# Replacements in a minibinder against a Planctomycetota Smr domain-containing protein

The target is an Smr domain-containing protein from a Planctomycetota bacterium.

Target sequence: MDEQRDPSQAGRKIDLHGLRPEQALRRLFGALQTARVRGWTEVVVITGRGWGNDTGVAVLRGVVEAWLREEQARLVGVKSFSRQSHGGALDVCLRGRGEAERT

Starting binder: GPSFKEMRKEYKSPEFLEKIKSMSPEELVEYFRKERPETREAMADLSLKEFIEALLLNAKTFGSKEAQKVFRERLKELQ

In silico complex, binder last:
């Protein structure tokens, strides 16, 4: 609700900009595990602001989105994701710490 | 780096399971940080206990009950 910085907010961004796709996916996986252990239910994945039709940024975003749709993402705890309006980041929703389990 | 399916196969392999059974919590953290530089950066802020909790999550994600048992035992040692 308040716009004031939340100290936990500093760790809720997963910055992948400038990485090659393979490196970015390994960092993404590790960072999502950190988020799950910390109980964070929302994280921002930064892929970078691509403005051209030939940038590695557009490729990176596509690779990350494809990864987020695959089985491994659901298994690590991803519930959904959506693009931010400027296109440089994805809002990712995660299962809470207790929610990961099937009863 | 290894794919998700390669990681799943690794977490069930006898070689991997024998290796982790012999490691202390500190050795596990050192081993996994050496193996995965990008993961090391992404997980740098985790405490020893939190890192082992992340490994337990991995074992669950990859469907390895054997690895889960090892990591649960290591968590008990950190109480």
């Amino acid at each position: 609700m308040d716009e004031q910085r939340d100290p936990s907010q500093a760790g809720r961004k997963i910055d992948l900009h400038g990485l090659r796709p393979e490196q970015a996916l390994r960092r993404l996986f590790g960072a999502l595990q950190t988020a799950r252990v910390r109980g964070w239910t929302e994280v921002v994945v930064i892929t970078g602001r691509g403005w051209g039709n030939d940038t590695g940024v557009a490729v990176l975003r596509g690779v990350v989105e494809a990864w987020l749709r695959e089985e491994q993402a659901r298994l690590v705890g991803v519930k959904s994701f959506s693009r931010q309006s400027h296109g440089g980041a994805l809002d990712v929703c995660l299962r809470g710490r207790g929610e990961a389990e099937r009863t | 780096g290894p794919s998700f399916k390669e990681m799943r196969k690794e977490y069930k392999s006898p070689e991997f399971l024998e290796k982790i059974k012999s490691m202390s919590p500190e050795e596990l953290v050192e081993y996994f940080r050496k193996e995965r530089p990008e993961t090391r950066e992404a997980m740098a802020d985790l405490s020893l206990k939190e890192f082992i909790e992340a490994l337990l999550l991995n074992a669950k994600t990859f469907g390895s009950k054997e690895a889960q048992k090892v990591f649960r035992e290591r968590l008990k040692e950190l109480q």

All structures are predicted, and every binding outcome is inferred from them rather than measured.

## Thr61Gly

Thr61Gly, in binder helix 5, ranks about level with the starting design, which remains the running best. Glycine gives up most of threonine's contact with target Leu75, while binder Met7 newly meets target Phe29, perhaps compensating.

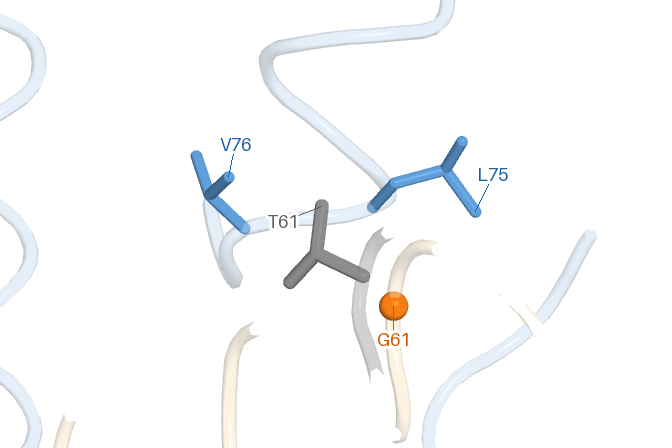
Thr61Gly near target Leu75 and Val76, with the old residue in gray, the new in orange and the target's in blue. In every panel, a dashed line is a polar contact in that particular model; a bond that most other predictions lack is treated as absent in the text.

## Met43Ala + Leu57Lys

Met43Ala + Leu57Lys is a far poorer predicted binder. In the running best, Met43 of helix 4 covers target Gly30, and Leu57 of helix 5 lies against target Arg36. Lost nonpolar surface or repulsion between lysine and arginine could be responsible, but the mutant cannot be placed reliably enough to tell.

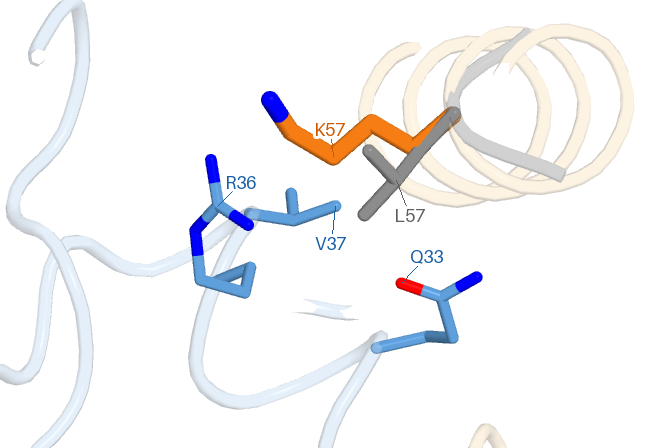
Leu57Lys with target Gln33, Arg36 and Val37.

## Gly1Tyr

Gly1Tyr leaves the ranking essentially unchanged and is not kept. The N-terminal glycine only grazes target Glu22 and Arg26, whereas tyrosine rests against Arg26, to no evident benefit.

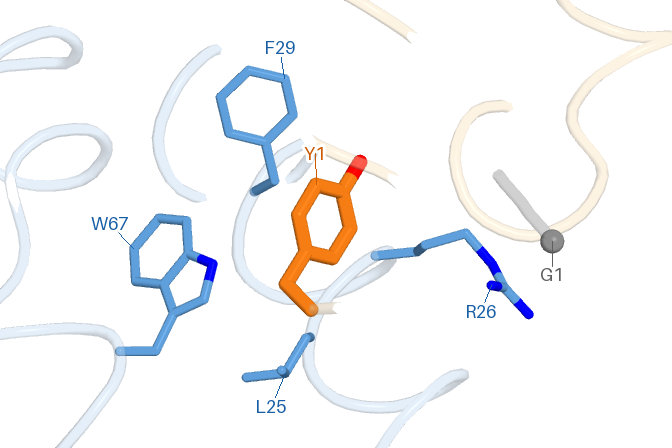
Gly1Tyr with target Leu25, Arg26, Phe29 and Trp67, the old binder superposed on the new pose.

## Ala42Glu

The calculation is indifferent to Ala42Glu in helix 4, so alanine stays. The side chain trades target Ala31 for Arg27 and still touches Gly30, which binder Met43 no longer covers. The backbone hydrogen bond to target Thr34 survives, which may explain the tolerance.

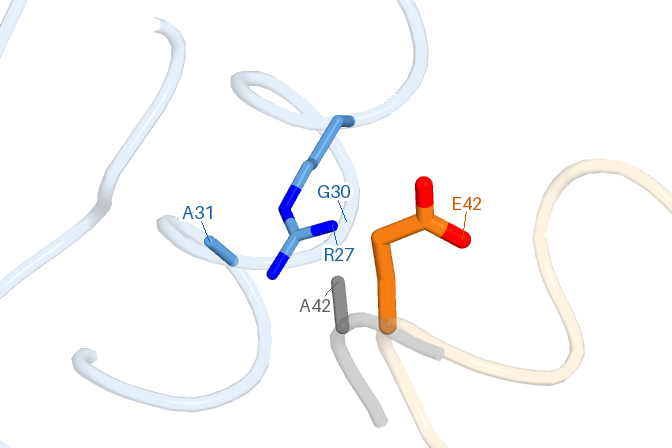
Ala42Glu beside target Arg27, Gly30 and Ala31.

## Met43Lys

With Met43Lys the modelled interface improves, and this mutant becomes the running best. Methionine lies over target Gly30, whereas lysine runs along target Gln33 and hydrogen-bonds to it. The gain probably comes from combining a long aliphatic stem with a donor group that methionine lacks.

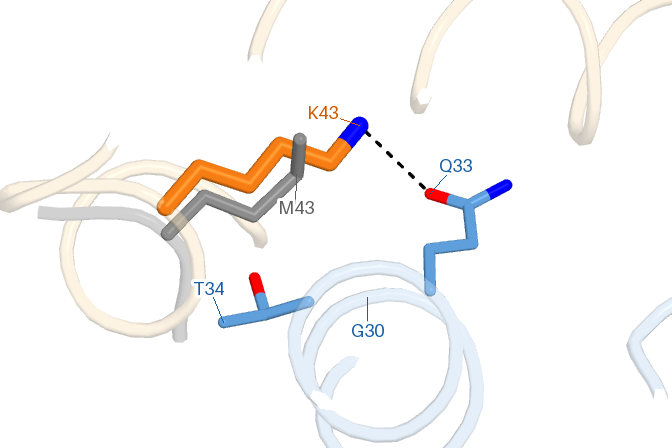
Met43Lys with target Gly30, Gln33 and Thr34.

## Glu41Ile + Lys60Arg

Glu41Ile + Lys60Arg ranks worse than the new running best. Isoleucine in helix 4 cannot maintain glutamate's salt bridge to target Arg27, and position 60 in helix 5 loses its faint contact with target Leu75. Binder Glu38 also leaves target Arg26, and binder Lys43 loses its bond to target Gln33, so the cost may be spread along helix 4.

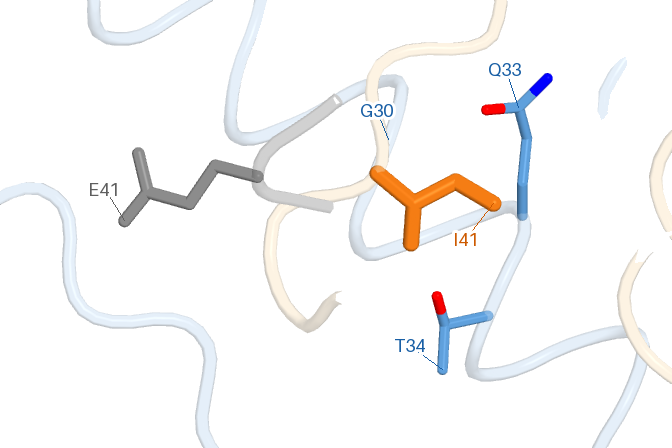
Glu41Ile with target Gly30, Gln33 and Thr34, the old binder overlaid on the new pose.

## Ala54Leu + Phe62Pro

The calculation strongly disfavors Ala54Leu + Phe62Pro, both in helix 5. Leucine makes fuller contact with target Gln33 and Val37, but proline removes the aromatic contact with target Phe29 and may distort the helix. The links from binder Lys43 to target Gln33 and binder Glu53 to target Arg97 also break. Either replacement could be responsible.

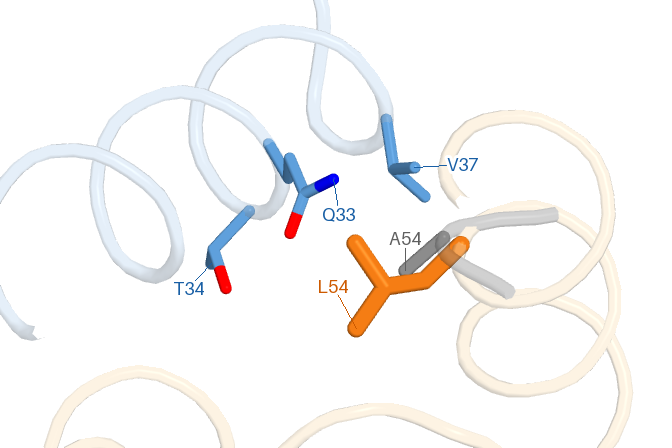
Ala54Leu facing target Gln33, Thr34 and Val37.

## Asp45Ser + Leu46Arg

Asp45Ser + Leu46Arg, in the loop between helices 4 and 5, is expected to hurt badly. Serine keeps the backbone hydrogen bond to target Arg38 and bonds further to that residue. Arginine swaps leucine's packing against target Thr34 and Arg38 for hydrogen bonds to Thr34 and the Gly30 backbone. These apparently fail to offset the losses, which include binder Ala42's contact with target Ala31 and binder Lys43's bond to target Gln33.

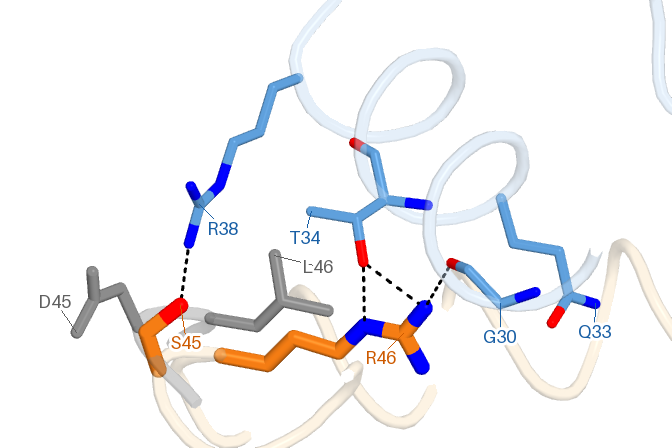
Asp45Ser + Leu46Arg with target Gly30, Gln33, Thr34 and Arg38.

## Ala42Gln + Lys43Leu

The modelled interface deteriorates with Ala42Gln + Lys43Leu. Glutamine reaches target Arg27 and keeps the backbone bond to Thr34, much as the tolerated glutamate does. Suspicion therefore falls on leucine, whose side chain cannot hydrogen-bond to target Gln33, although binder Glu53 also loses its salt bridge to target Arg97.

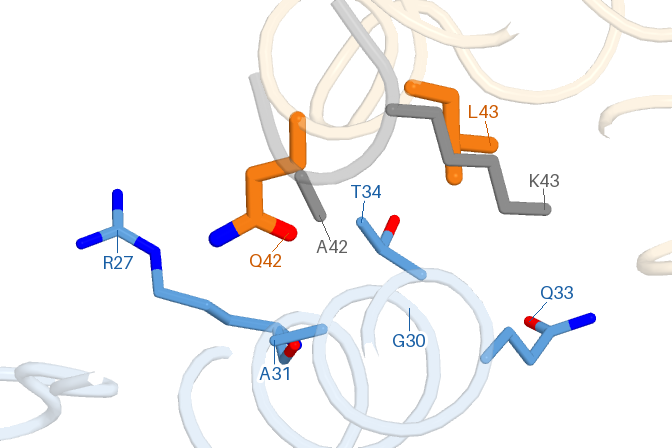
Ala42Gln + Lys43Leu with target Arg27, Gly30, Ala31, Gln33 and Thr34.

## Glu50Asn + Leu57Met

Glu50Asn + Leu57Met, both in helix 5, is a poorer predicted binder. Neutral asparagine still touches target Val37 but forfeits the salt bridge to target Arg38, which also loses its backbone bond with binder Asp45. Position 57 moves from target Gln33 to Arg36 and Val37. Releasing Arg38 is a plausible cause, though it is not isolated.

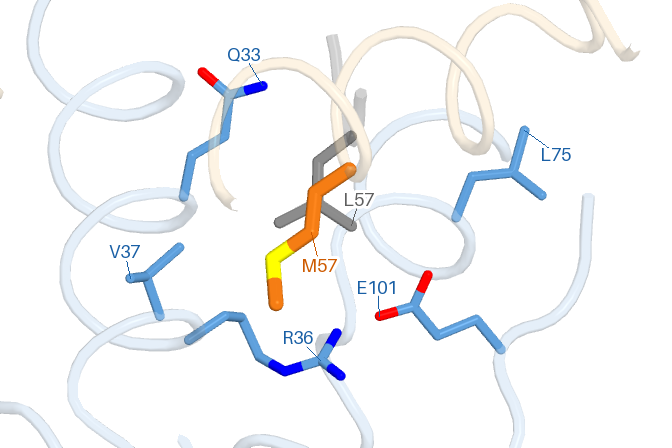
Leu57Met among target Gln33, Arg36, Val37, Leu75 and Glu101.

## Glu38Ile + Ala42Pro

Glu38Ile + Ala42Pro ranks worse. Both helix 4 positions disengage, 38 from target Arg26 and 42 from target Gly30, Ala31 and Thr34. Isoleucine offers no charge to complement the arginine, and proline may disturb the backbone that bonds to Thr34.

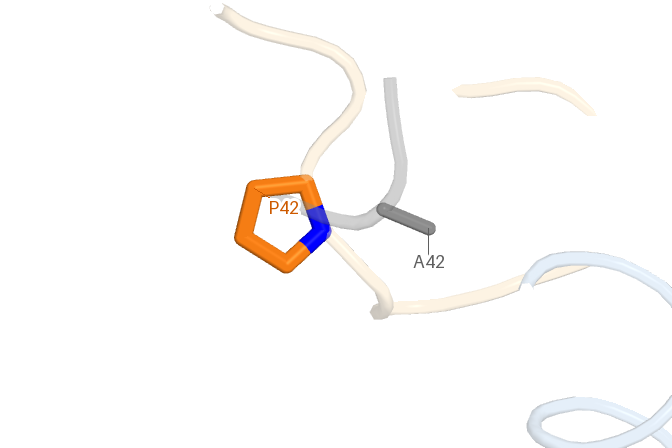
Ala42Pro, the old binder superposed on the new pose, with no target residue near enough to draw.

## Pro2Arg + Lys43Glu

Pro2Arg + Lys43Glu is disfavored by the calculation. Position 2, in the N-terminal loop, only brushes target Arg26 in either form. The likelier cause is Glu43, which loses lysine's packing and hydrogen bond with target Gln33 and merely skims Thr34.

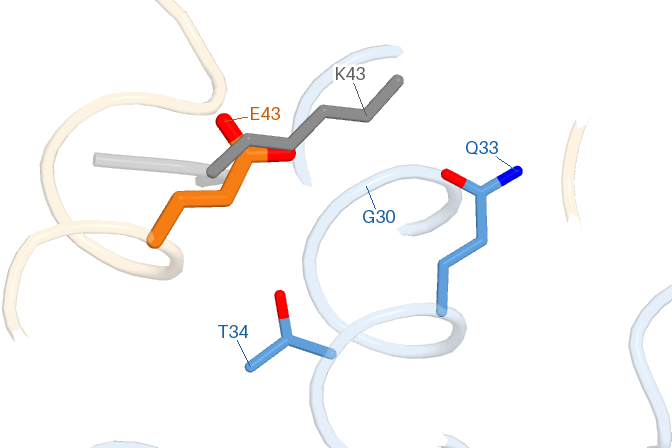
Lys43Glu with target Gly30, Gln33 and Thr34.

## Glu38Asp + Thr61Ile

Glu38Asp + Thr61Ile is a better predicted binder, and both replacements are carried forward. The shorter aspartate stays against target Arg26 and adds a salt bridge to it. Isoleucine keeps target Phe29 and exchanges Gln72 for the nonpolar Leu75 and Val76. Either change may outweigh the lost salt bridge between binder Glu53 and target Arg97.

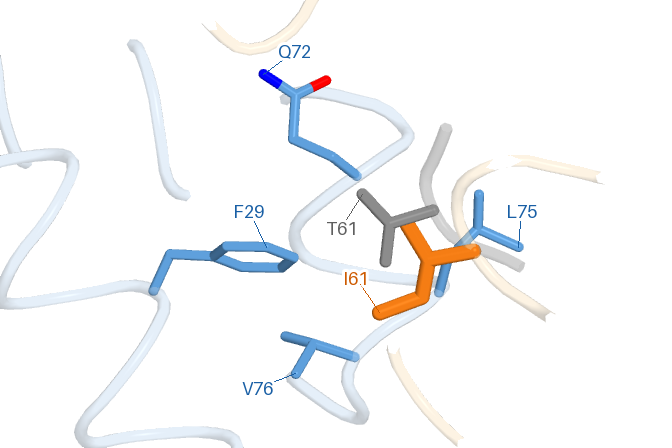
Thr61Ile with target Phe29, Gln72, Leu75 and Val76.

## Asp38Thr + Leu46Ile

Asp38Thr + Leu46Ile is expected to hurt. Uncharged threonine loses the packing and salt bridge with target Arg26, and β-branched isoleucine scarcely reaches target Thr34, where leucine rests. The binder shifts, undoing the hydrogen bonds from its Ala42 and Lys43 to target Thr34 and Gln33, so the effect probably extends beyond the replaced residues.

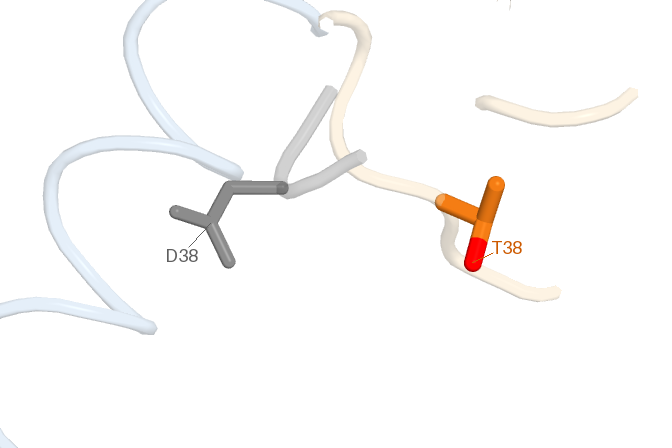
Asp38Thr, the old binder overlaid on the new pose, with no target residue within drawing range.

## Arg36Asn + Ile61Ala

The calculation favors Arg36Asn + Ile61Ala, making it the running best. Binder loop position 36 has no stable contact before or after. Alanine retains target Phe29 and trades Leu75 and Val76 for Gln72. Binder Asp38 gains a hydrogen bond to target Gln23, binder Asn58 now rests against target Gln33 without bonding to it, and binder Leu46 leaves target Thr34. These mixed changes do not clearly explain the gain.

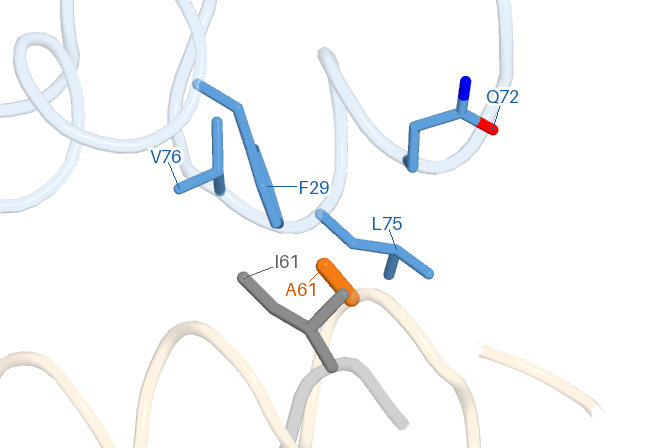
Ile61Ala with target Phe29, Gln72, Leu75 and Val76.

## Ala54Ile + Lys60Leu

With Ala54Ile + Lys60Leu the modelled interface deteriorates sharply. Position 60 remains marginal, while isoleucine presses against target Gln33 and Val37, which alanine hardly reaches. Binder Asn58 regains its bond to Gln33, but binder Asp38 loses its hydrogen bond to target Gln23 and its packing against Gln23 and Arg26. Bulk at 54 may alter how the helices seat.

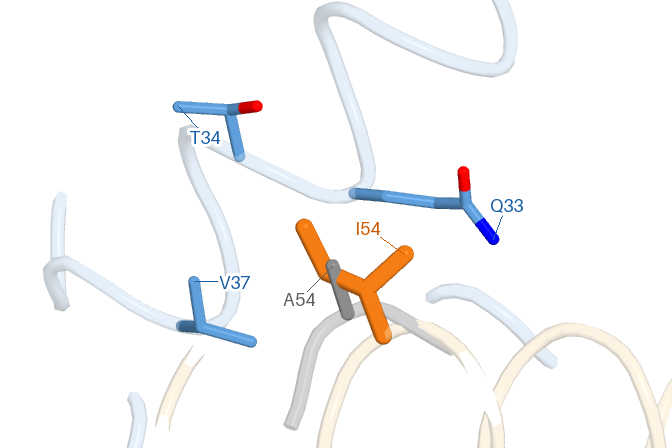
Ala54Ile facing target Gln33, Thr34 and Val37.

## Asn58Asp

Asn58Asp, in helix 5, ranks far worse. Aspartate stays against target Phe29 and hydrogen-bonds to Gln33 instead of lying along it. Binder Phe4 moves from target Leu25 to Gln72, which binder Ala61 releases, and binder Glu41 gains a salt bridge to target Arg27. The contacts alone do not explain so large a drop; burying a charge beside Phe29 may be the cost.

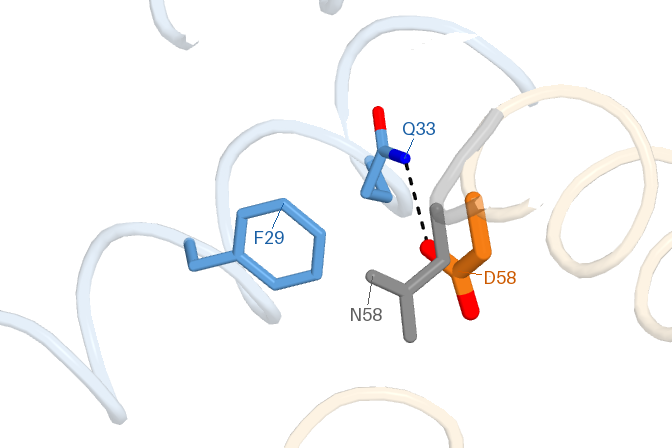
Asn58Asp beside target Phe29 and Gln33.

## Leu57His

Leu57His gives a much poorer predicted binder. Leucine spans target Gln33 and Arg36, but histidine holds only Arg36. Binder Asn58 replaces Lys43 as Gln33's hydrogen-bond partner, and binder Phe4 leaves target Leu25 and Trp67. A flat, polar ring probably fits the aliphatic stems of Gln33 and Arg36 less well.

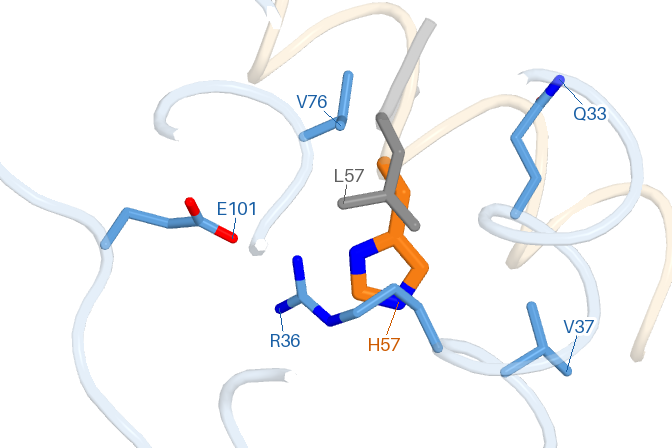
Leu57His among target Gln33, Arg36, Val37, Val76 and Glu101.

## Ala42Phe + Lys60Leu

Ala42Phe + Lys60Leu is disfavored by the calculation. Phenylalanine preserves the contacts with target Ala31 and Thr34 and adds Arg27, while position 60 still only grazes target Leu75. Binder Asn58 swaps packing for a hydrogen bond at target Gln33, and binder Ala61 leaves target Gln72. The contacts offer no clear cause, and neither replacement is tested alone.

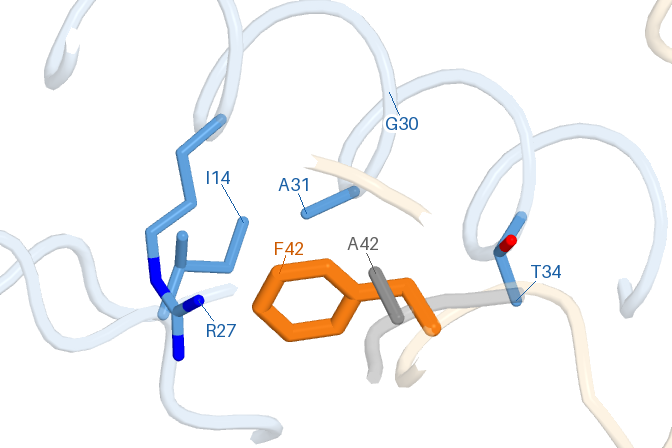
Ala42Phe with target Ile14, Arg27, Gly30, Ala31 and Thr34.

## Arg36Asn + Glu38Asp + Met43Lys + Thr61Ala

The overall best design carries these replacements, ranks far better than the start and has a confidently predicted interface.

Final binder: GPSFKEMRKEYKSPEFLEKIKSMSPEELVEYFRKENPDTREAKADLSLKEFIEALLLNAKAFGSKEAQKVFRERLKELQ

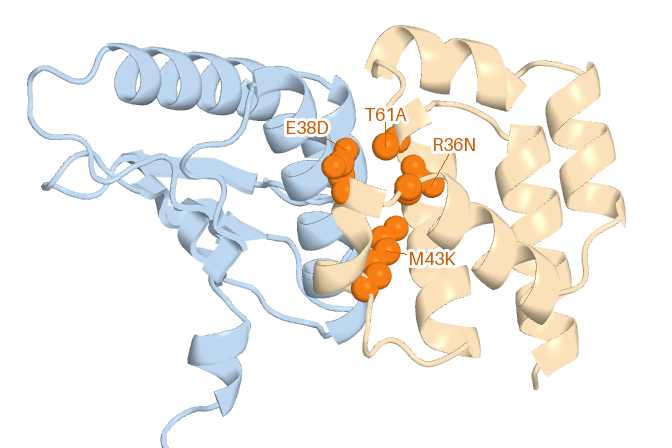
The final complex, with the target in pale blue, the binder in pale orange and side chains that differ from the start as orange spheres.

The predictions favor a binder whose helices 4 and 5 grip the target helix from Gln23 to Arg38. On helix 4, the clearest preference is for lysine at 43, which reaches and hydrogen-bonds to target Gln33. Paired replacements also support aspartate at 38, facing target Gln23 and Arg26. The favored designs retain the backbone bond from binder Ala42 to target Thr34, and hold target Arg38 through the binder's Asp45 backbone and acidic Glu50.

On helix 5, the predictions favor nonpolar leucine at 57 against target Gln33 and Arg36, and neutral asparagine at 58 beside target Phe29, which binder Phe4, Ala61 and Phe62 also surround. Position 61 accepts several sizes, and alanine suffices.

The clearest things to avoid in the binder are aspartate at 58 and histidine at 57. Paired replacements argue, less directly, against bulk at 54, proline at 42 or 62, replacing Leu46, and removing the acids at 38, 41 and 50. Extra contact alone is not reliably favored, particularly when it costs the hydrogen bond between binder Lys43 and target Gln33.